Interviewer: The target is a GCN5-related N-acetyltransferase from Cupriavidus: MIRDMRIRAAGPADVAAITEVFHACGLMGGDIDPSSSLYSLAVQGEKVIGCACGEVHEETVIIQAAAVLDQYRGRQVATHLVRAILMRARANGCTRAAVLTSEHPAFFARFGFTLTALDDMPQKMKLTTDFLRRFGARTHYMCRHLD

The starting nanobody, numbered sequentially along its chain, is: QVQLVETGGGLVQPGGSLRLSCTASGFTFSNSFMNWVRQAPGKGLEWLSGIDGDGGNTYYADSVKGRFTISRDNAKNTLYLQMNSLQPDDTAVYFCAKLDISILRNVLVPYSRWYWGQGTQVTVSS

Predicted structure:
């Protein structure tokens, strides 16, 4: 556990810090808009060290990003970020959570997510899966109930 | 604010051709991976083609490979889709789409976000 770490919601003043985290984790040219999604931040002192994003579609939250700066990985930062997104999703009336992950299905399995059939994906996630497959990426669509 | 506006749709006979255009504003077009996506009546979204920011690499779904050509003009902030050998099952609303994505690994969930235009109707009918 990282000393003095806390989790908070993102606001408009956090766009630069979110952008820095995503750029350090390989996002190029992204346009971050925290007003359109649920952004949660992991903060140590004044420094943003990780970020997660959930997008609400009807009663389902889709975890669309979760990234932690390299030097802070392996210290349960991602665990706290995912928990925060799920808590905020429940507060927004979501009864289901979904995620598309390529390399970390075991992490989400520990959160009670299970592999889910492609035919049950929202069309947006199916489109992302089709796109990533063209680049040779394998993806895992996983869901859980939140009630 | 990302804005994408598609034009160039219309009615065409089987075997015909159309060229779609998409004018982009509100973001740095030359840094963005751009895509064409369609939705046939009563069907889901189908990814068709993508192009990287400098136009160096293009990608196609098997259903359109060899018939459709994606291109971009970064000086005009415009994305194009040249569609040849059109058939009735190509009838759909065609969307210009911006994809913000992390292709690199070592993150728990890579960032991905789609932005859409309003679409332009293409109808292939005799």
């Amino acid at each position: 556990m990282i000393r003095d770490m806390r989790i908070r919601a993102a606001g408009p003043a956090d766009v630069a810090a979110i952008t820095e985290v995503f750029h350090a984790c390989g996002l190029m040219g992204g346009d971050i808009d925290p007003s359109s999604s649920l952004y949660s931040l992991a903060v140590q002192g004044e420094k943003v060290i990780g970020c997660a994003c959930g997008e609400v579609h009807e009663e389902t939250v889709i975890i669309q990003a979760a990234a932690v700066l390299d030097q802070y990985r392996g210290r349960q930062v991602a665990t706290h970020l995912v928990r925060a997104i799920l808590m905020r999703a429940r507060a927004n009336g979501c009864t289901r959570a979904a995620v598309l992950t390529s390399e970390h299905p075991a992490f989400f399995a520990r959160f009670g997510f299970t592999l889910t059939a492609l035919d049950d994906m929202p069309q947006k996630m199916k489109l992302t899966t089709d796109f990533l497959r063209r680049f040779g990426a394998r993806t895992h669509y996983m869901c859980r109930h939140l009630d | 604010q990302v804005q994408l506006v598609e034009t160039g749709g219309g009615l065409v006979q089987p075997g015909g051709s159309l060229r779609l255009s998409c004018t982009a504003s509100g973001f740095t077009f030359s840094n963005s991976f751009m895509n064409w996506v369609r939705q046939a009546p009563g069907k889901g979204l189908e990814w068709l083609s993508g192009i990287d920011g400098d136009g160096g690499n293009t990608y196609y779904a098997d259903s359109v490979k060899g018939r459709f050509t994606i291109s971009r003009d970064n000086a005009k902030n415009t994305l194009y889709l040249q569609m040849n050998s059109l058939q009735p099952d190509d009838t759909a609303v065609y969307f210009c789409a911006k994809l913000d994505i992390s292709i690199l690994r070592n993150v728990l969930v890579p960032y991905s976000r789609w932005y859409w235009g309003q679409g332009t109707q293409v109808t292939v009918s005799s």

Designer: Every structure and binding effect we discuss is computed rather than measured.

Interviewer: The first design combines F33V, D54S and V109A. Binder Phe33 touches target Phe131 and Phe135, Asp54 has no steady contact, and Val109 meets target Ile63, Ala65, Ala66, Val99 and Phe108. Good or bad for binding?

Designer: Good, with a large predicted gain, so all three carry forward. Val33 keeps both phenylalanine contacts and Ser54 stays uninvolved. Ala109 rests against target Gln64, its backbone hydrogen bond moving from target Ala66 to Ala65. The CDR3 loop may sit better, but no single mutation can take the credit.

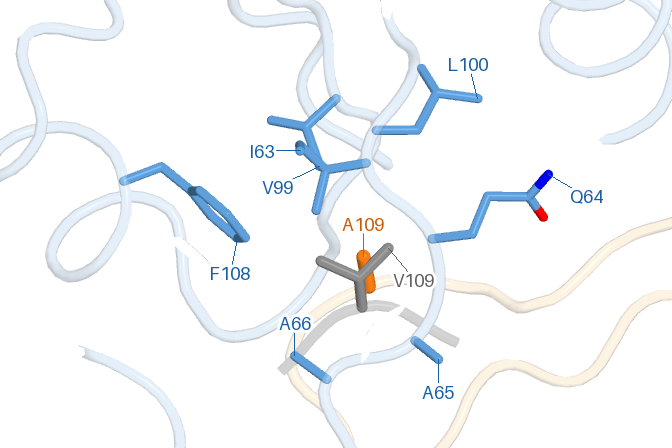
V109A near target Gln64, Ala65 and Ala66, with the old side chain gray, the new one orange and target residues blue. These views use one predicted model apiece and draw its polar contacts as dashes; some don't hold up in repeat predictions, and the text doesn't count them.

Interviewer: Do S102N, R105I and A109G make the binder stickier? Its Ser102 contacts target Leu27 and Met28, Arg105 meets target Glu103 and His104, and Ala109 lies against target Gln64.

Designer: No, it is predicted to be far less sticky. No reliable pose emerges, so contacts cannot explain why.

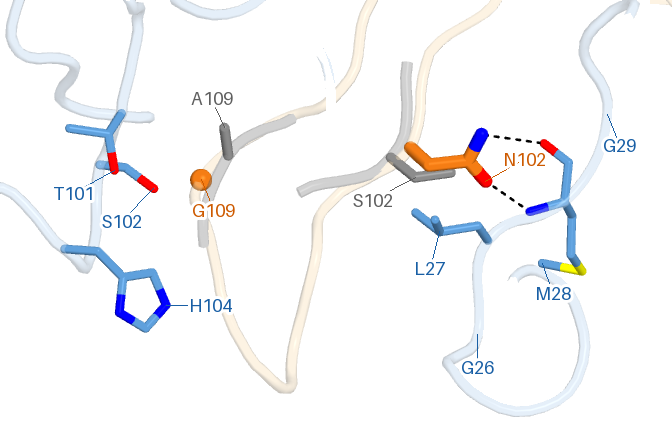
A109G and S102N with target Leu27, Met28 and Thr101.

Interviewer: Binder Asn106 touches target Arg73 and hydrogen-bonds to the backbone of target Cys25. Does the N106D variant bind more tightly than the best design so far?

Designer: No, much less tightly in the prediction. Asp106 forms a salt bridge with Arg73, but its side chain cannot donate a hydrogen bond, and neighbouring binder Val107 loses packing. The charge pair apparently fails to compensate.

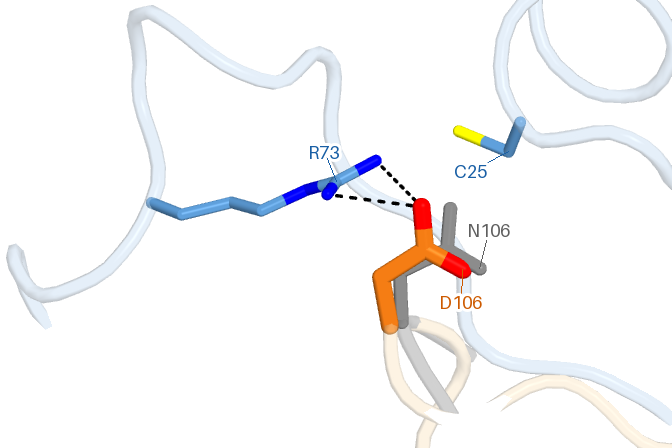
N106D with target Cys25 and Arg73.

Interviewer: Are N35I, G50Y and V107L favourable together? Binder Asn35 touches target Phe131, Gly50 grazes target Phe135, and Val107 sits against target Leu27, Ala65 and Ala67.

Designer: No, they are computed to be strongly unfavourable. Ile35 keeps Phe131 and Tyr50 reaches target Phe131 and Arg134, but binder Val33 loses both phenylalanines. Leu107 retains only Ala67 of its packing partners. Added bulk may displace existing contacts.

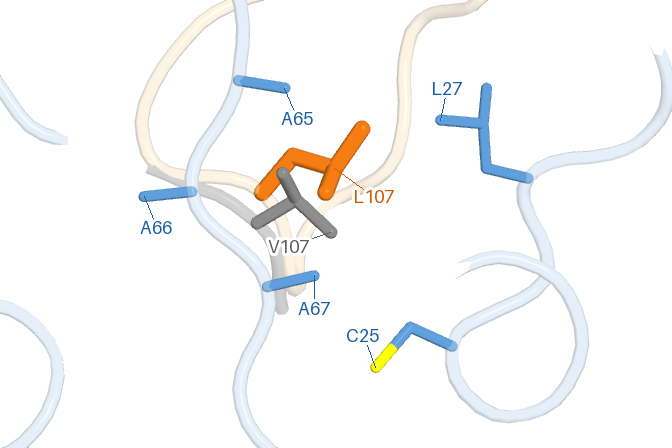
V107L with target Leu27, Ala65 and Ala67.

Interviewer: N106G removes the binder side chain that meets target Cys25 and Arg73. Is that an improvement?

Designer: No, a large predicted regression. Gly106 only brushes Arg73, and binder Arg105 loses target Glu103 and His104. Despite new contacts elsewhere, glycine may leave this stretch too flexible.

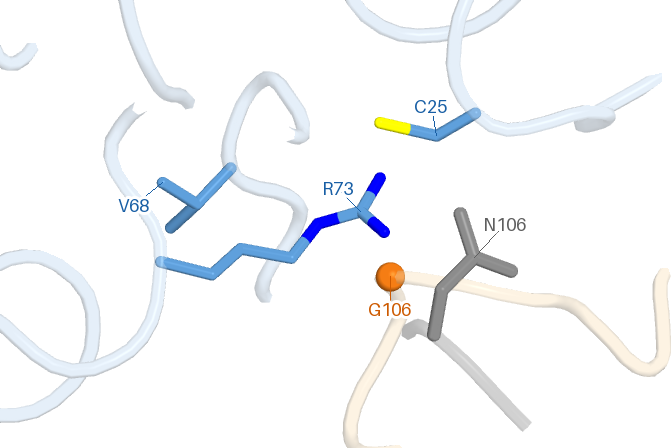
N106G with target Cys25, Val68 and Arg73.

Interviewer: Binder Ile101 leans on target Leu132. Does I101V raise, lower or preserve binding?

Designer: It lowers predicted binding. Val101 still reaches Leu132, but binder Val107 loses target Ala67 and binder Tyr111 loses target Phe22. Isoleucine's extra carbon may help support the loop.

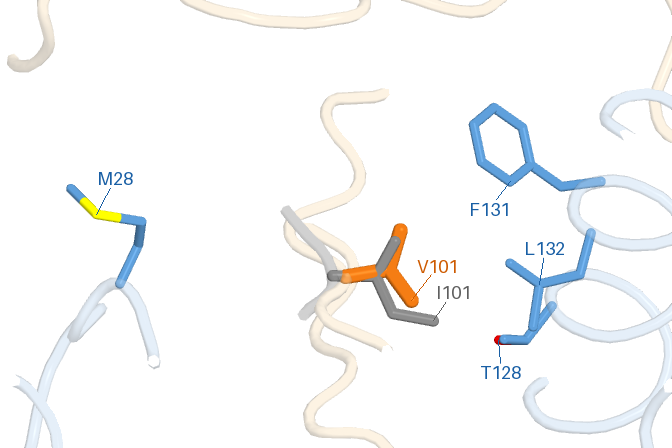
I101V with target Phe131 and Leu132.

Interviewer: N35Q lengthens the binder amide lying against target Phe131. Good or bad?

Designer: Bad, by a wide predicted margin. Gln35 keeps that contact, while binder Val107 loses target Ala67. So small a difference hardly explains the drop.

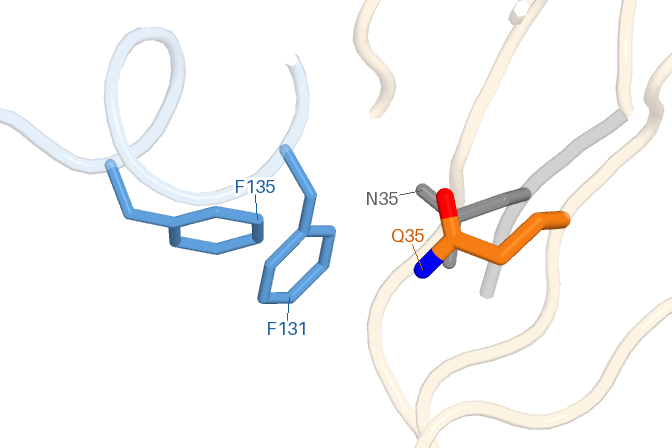
N35Q with target Phe131 and Phe135.

Interviewer: Binder Pro110 rests on target Leu100. Does P110L make the nanobody stickier?

Designer: Yes, stickier as modelled, and this becomes the best design so far. Leu110 keeps the contact and adds a backbone hydrogen bond with Leu100, plausibly because leucine has the backbone NH that proline lacks. Binder Asp62 also gains a salt bridge with target Arg134, though binder Asn106 loses its bond to target Cys25.

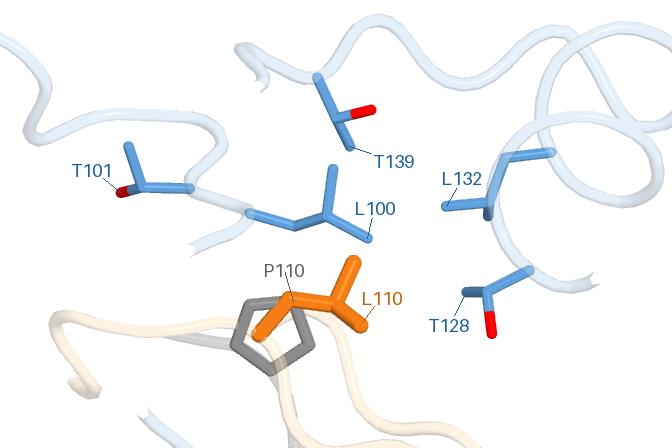
P110L with target Leu100, Thr101 and Thr139.

Interviewer: With Leu110 in place, binder Asn106 still touches target Arg73. Does N106G now bind more tightly?

Designer: No, it is expected to bind less tightly. Gly106 gains a backbone hydrogen bond with target Val68, but binder Arg105 again loses its bond to target His104. Excess flexibility remains a plausible cause.

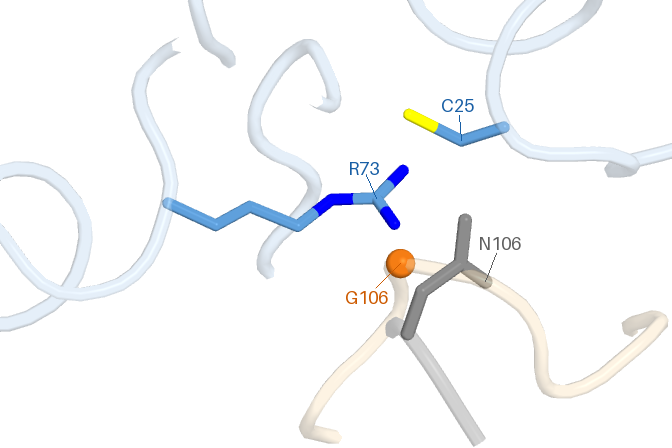
N106G with target Cys25 and Arg73.

Interviewer: Binder Tyr59 lies against target Arg134 and Phe135. Is Y59F an improvement?

Designer: No, predicted binding is neither better nor worse, so Tyr59 stays. Phenylalanine keeps both contacts, suggesting the hydroxyl adds little.

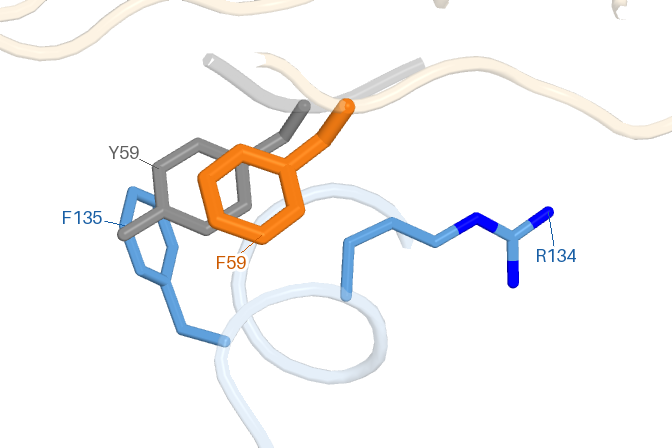
Y59F with target Arg134 and Phe135.

Interviewer: Next come D100Y, L110I and Y111D. Binder Asp100 hydrogen-bonds to target Gly30, Leu110 pairs with target Leu100, and Tyr111 touches target Leu27 and Gln64. Is binding raised, lowered or preserved?

Designer: Sharply lowered, the prediction says. Tyr100 meets target Gly29, Ile110 keeps its backbone bond and packs more widely, and Asp111 lies by target Leu27 and Ala65. A charge on that nonpolar patch may be costly, but its effect is not isolated.

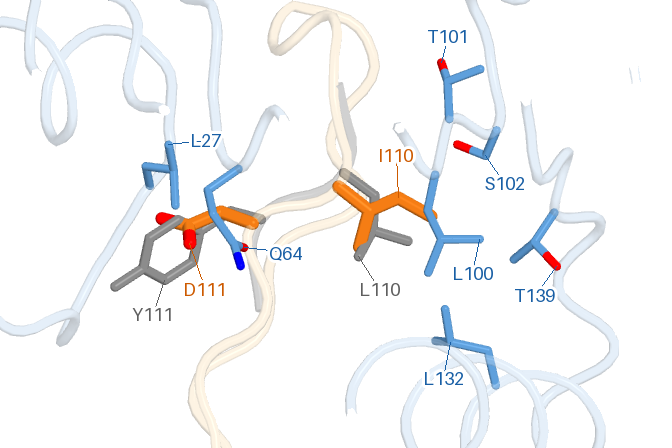
L110I and Y111D with target Leu27, Gln64 and Leu100.

Interviewer: What about N106G, Y111F and S112F? Binder Asn106 touches target Arg73, Tyr111 meets target Leu27 and Gln64, and Ser112 hydrogen-bonds to target Gln64 and Thr128. Good or bad?

Designer: Neither, as predicted, so this combination is not kept. Gly106 has no steady contact and Phe111 only skims the surface, while Phe112 packs broadly, including against target Ile62, Leu100 and Met125. Gains and losses may cancel.

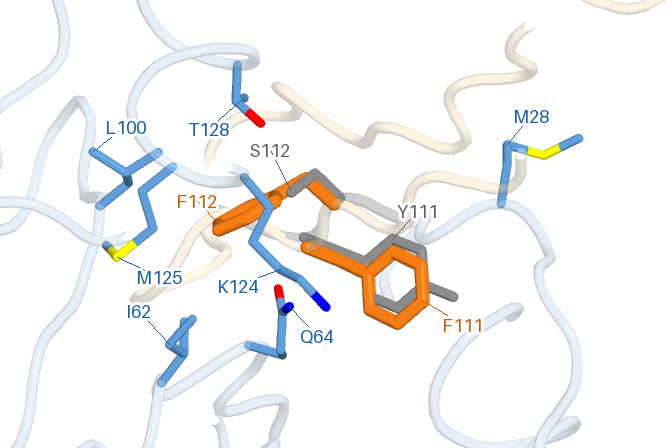
S112F and Y111F with target Gln64, Leu100 and Met125.

Interviewer: Binder Val107 sits on target Leu27 and Ala65. Does V107M make it stickier?

Designer: No, less sticky by the computation. Met107 keeps both partners and adds target Ala67, so contacts do not explain the loss. Compact, branched valine may steady the loop better.

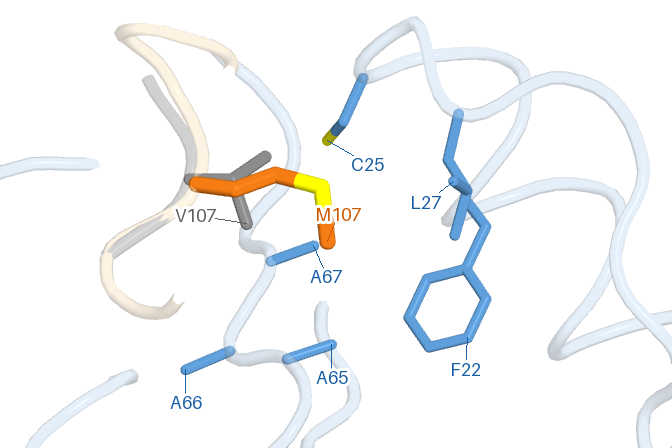
V107M with target Leu27, Ala65 and Ala67.

Interviewer: Binder Arg105 touches target Glu103, and its backbone bonds to target His104. Does R105S tighten binding?

Designer: No, it is predicted to bind about as tightly, and Arg105 stays. Ser105 loses Glu103 but keeps the backbone bond, so the long side chain seems dispensable.

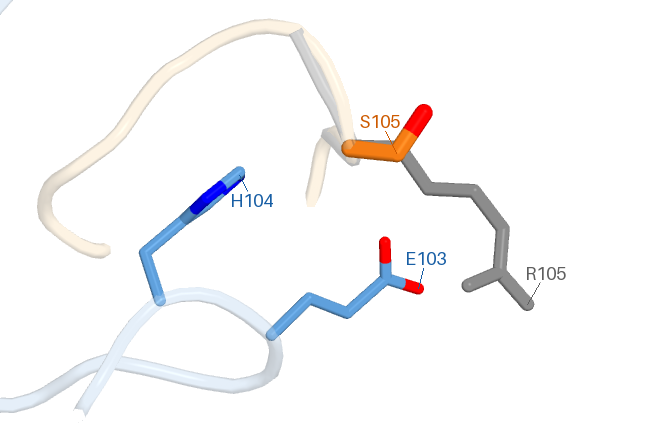
R105S with target Glu103 and His104.

Interviewer: Would I103T, V107L and A109N be favourable? Binder Ile103 touches target Leu132, Val107 meets target Leu27 and Ala65, and Ala109 lies along target Ile63, Gln64 and Ala65.

Designer: No, very unfavourable for predicted binding. Thr103 loses Leu132 and Leu107 loses Leu27. Asn109 hydrogen-bonds to the target backbone but sits among nonpolar target Ile63, Val99 and Phe108. Lost hydrophobic contacts and a buried amide could both contribute.

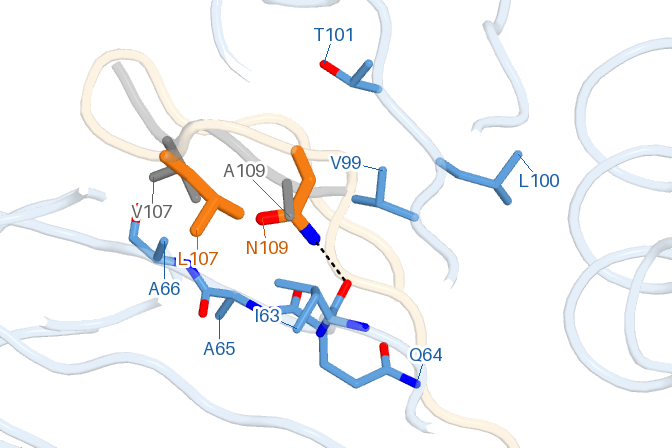
A109N and V107L with target Ile63, Ala65 and Val99.

Interviewer: A109L alone enlarges that binder alanine against target Ile63, Gln64 and Ala65. An improvement?

Designer: No, a large computed regression. Leu109 also reaches target Val99 and Phe108, but binder Arg105 loses target His104 and binder Val107 loses target Ala65. The bulk probably shifts the loop.

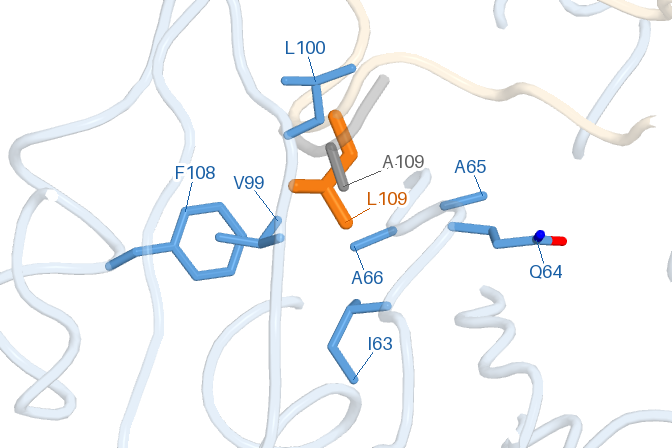
A109L with target Ile63, Val99 and Phe108.

Interviewer: Binder Ser112 bonds to target Thr128 and, through its backbone, to target Gln64. Does S112F alone raise, lower or preserve binding?

Designer: It raises predicted binding and is kept. Phe112 retains the backbone bond and nestles among target Gln64, Leu100, Lys124, Met125 and Thr128. That packing likely outweighs serine's lost hydrogen bond, and its earlier companion mutations probably masked the benefit.

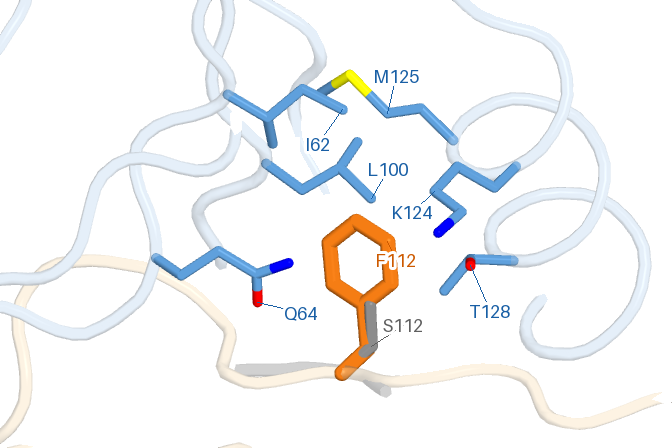
S112F with target Leu100, Lys124, Met125 and Thr128.

Interviewer: Which design is best overall?

Designer: The one carrying F33V, D54S, V109A, P110L and S112F, predicted to bind far better than the start: QVQLVETGGGLVQPGGSLRLSCTASGFTFSNSVMNWVRQAPGKGLEWLSGIDGSGGNTYYADSVKGRFTISRDNAKNTLYLQMNSLQPDDTAVYFCAKLDISILRNVLALYFRWYWGQGTQVTVSS

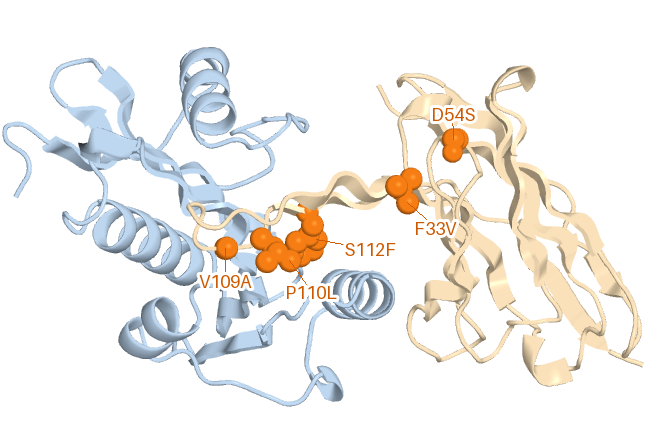
The final complex, target pale blue and binder pale orange, with side chains that differ from the start as orange spheres.

Interviewer: What does this target want from a binder?

Designer: The predictions favour a CDR3 that pairs its backbone with the target's strands through binder Leu108 and Leu110, with leucine preferred to proline at 110. Around them, they favour compact valine at 107, small alanine at 109 and a broad phenylalanine at 112. Binder Ile101 and Ile103 cover target Leu132, while binder Val33, Trp47 and Trp114 supply hydrophobic contacts to the helical patch around target Leu127 and Phe131.

They also favour keeping the binder's Asn35, Asn106 and, less certainly, Tyr111, while tolerating phenylalanine at 59 and serine at 105. They disfavour larger residues at 107 and 109, glycine or aspartate at 106, and shortening Ile101. Extra contacts alone do not ensure better predicted binding, especially when neighbouring residues lose theirs.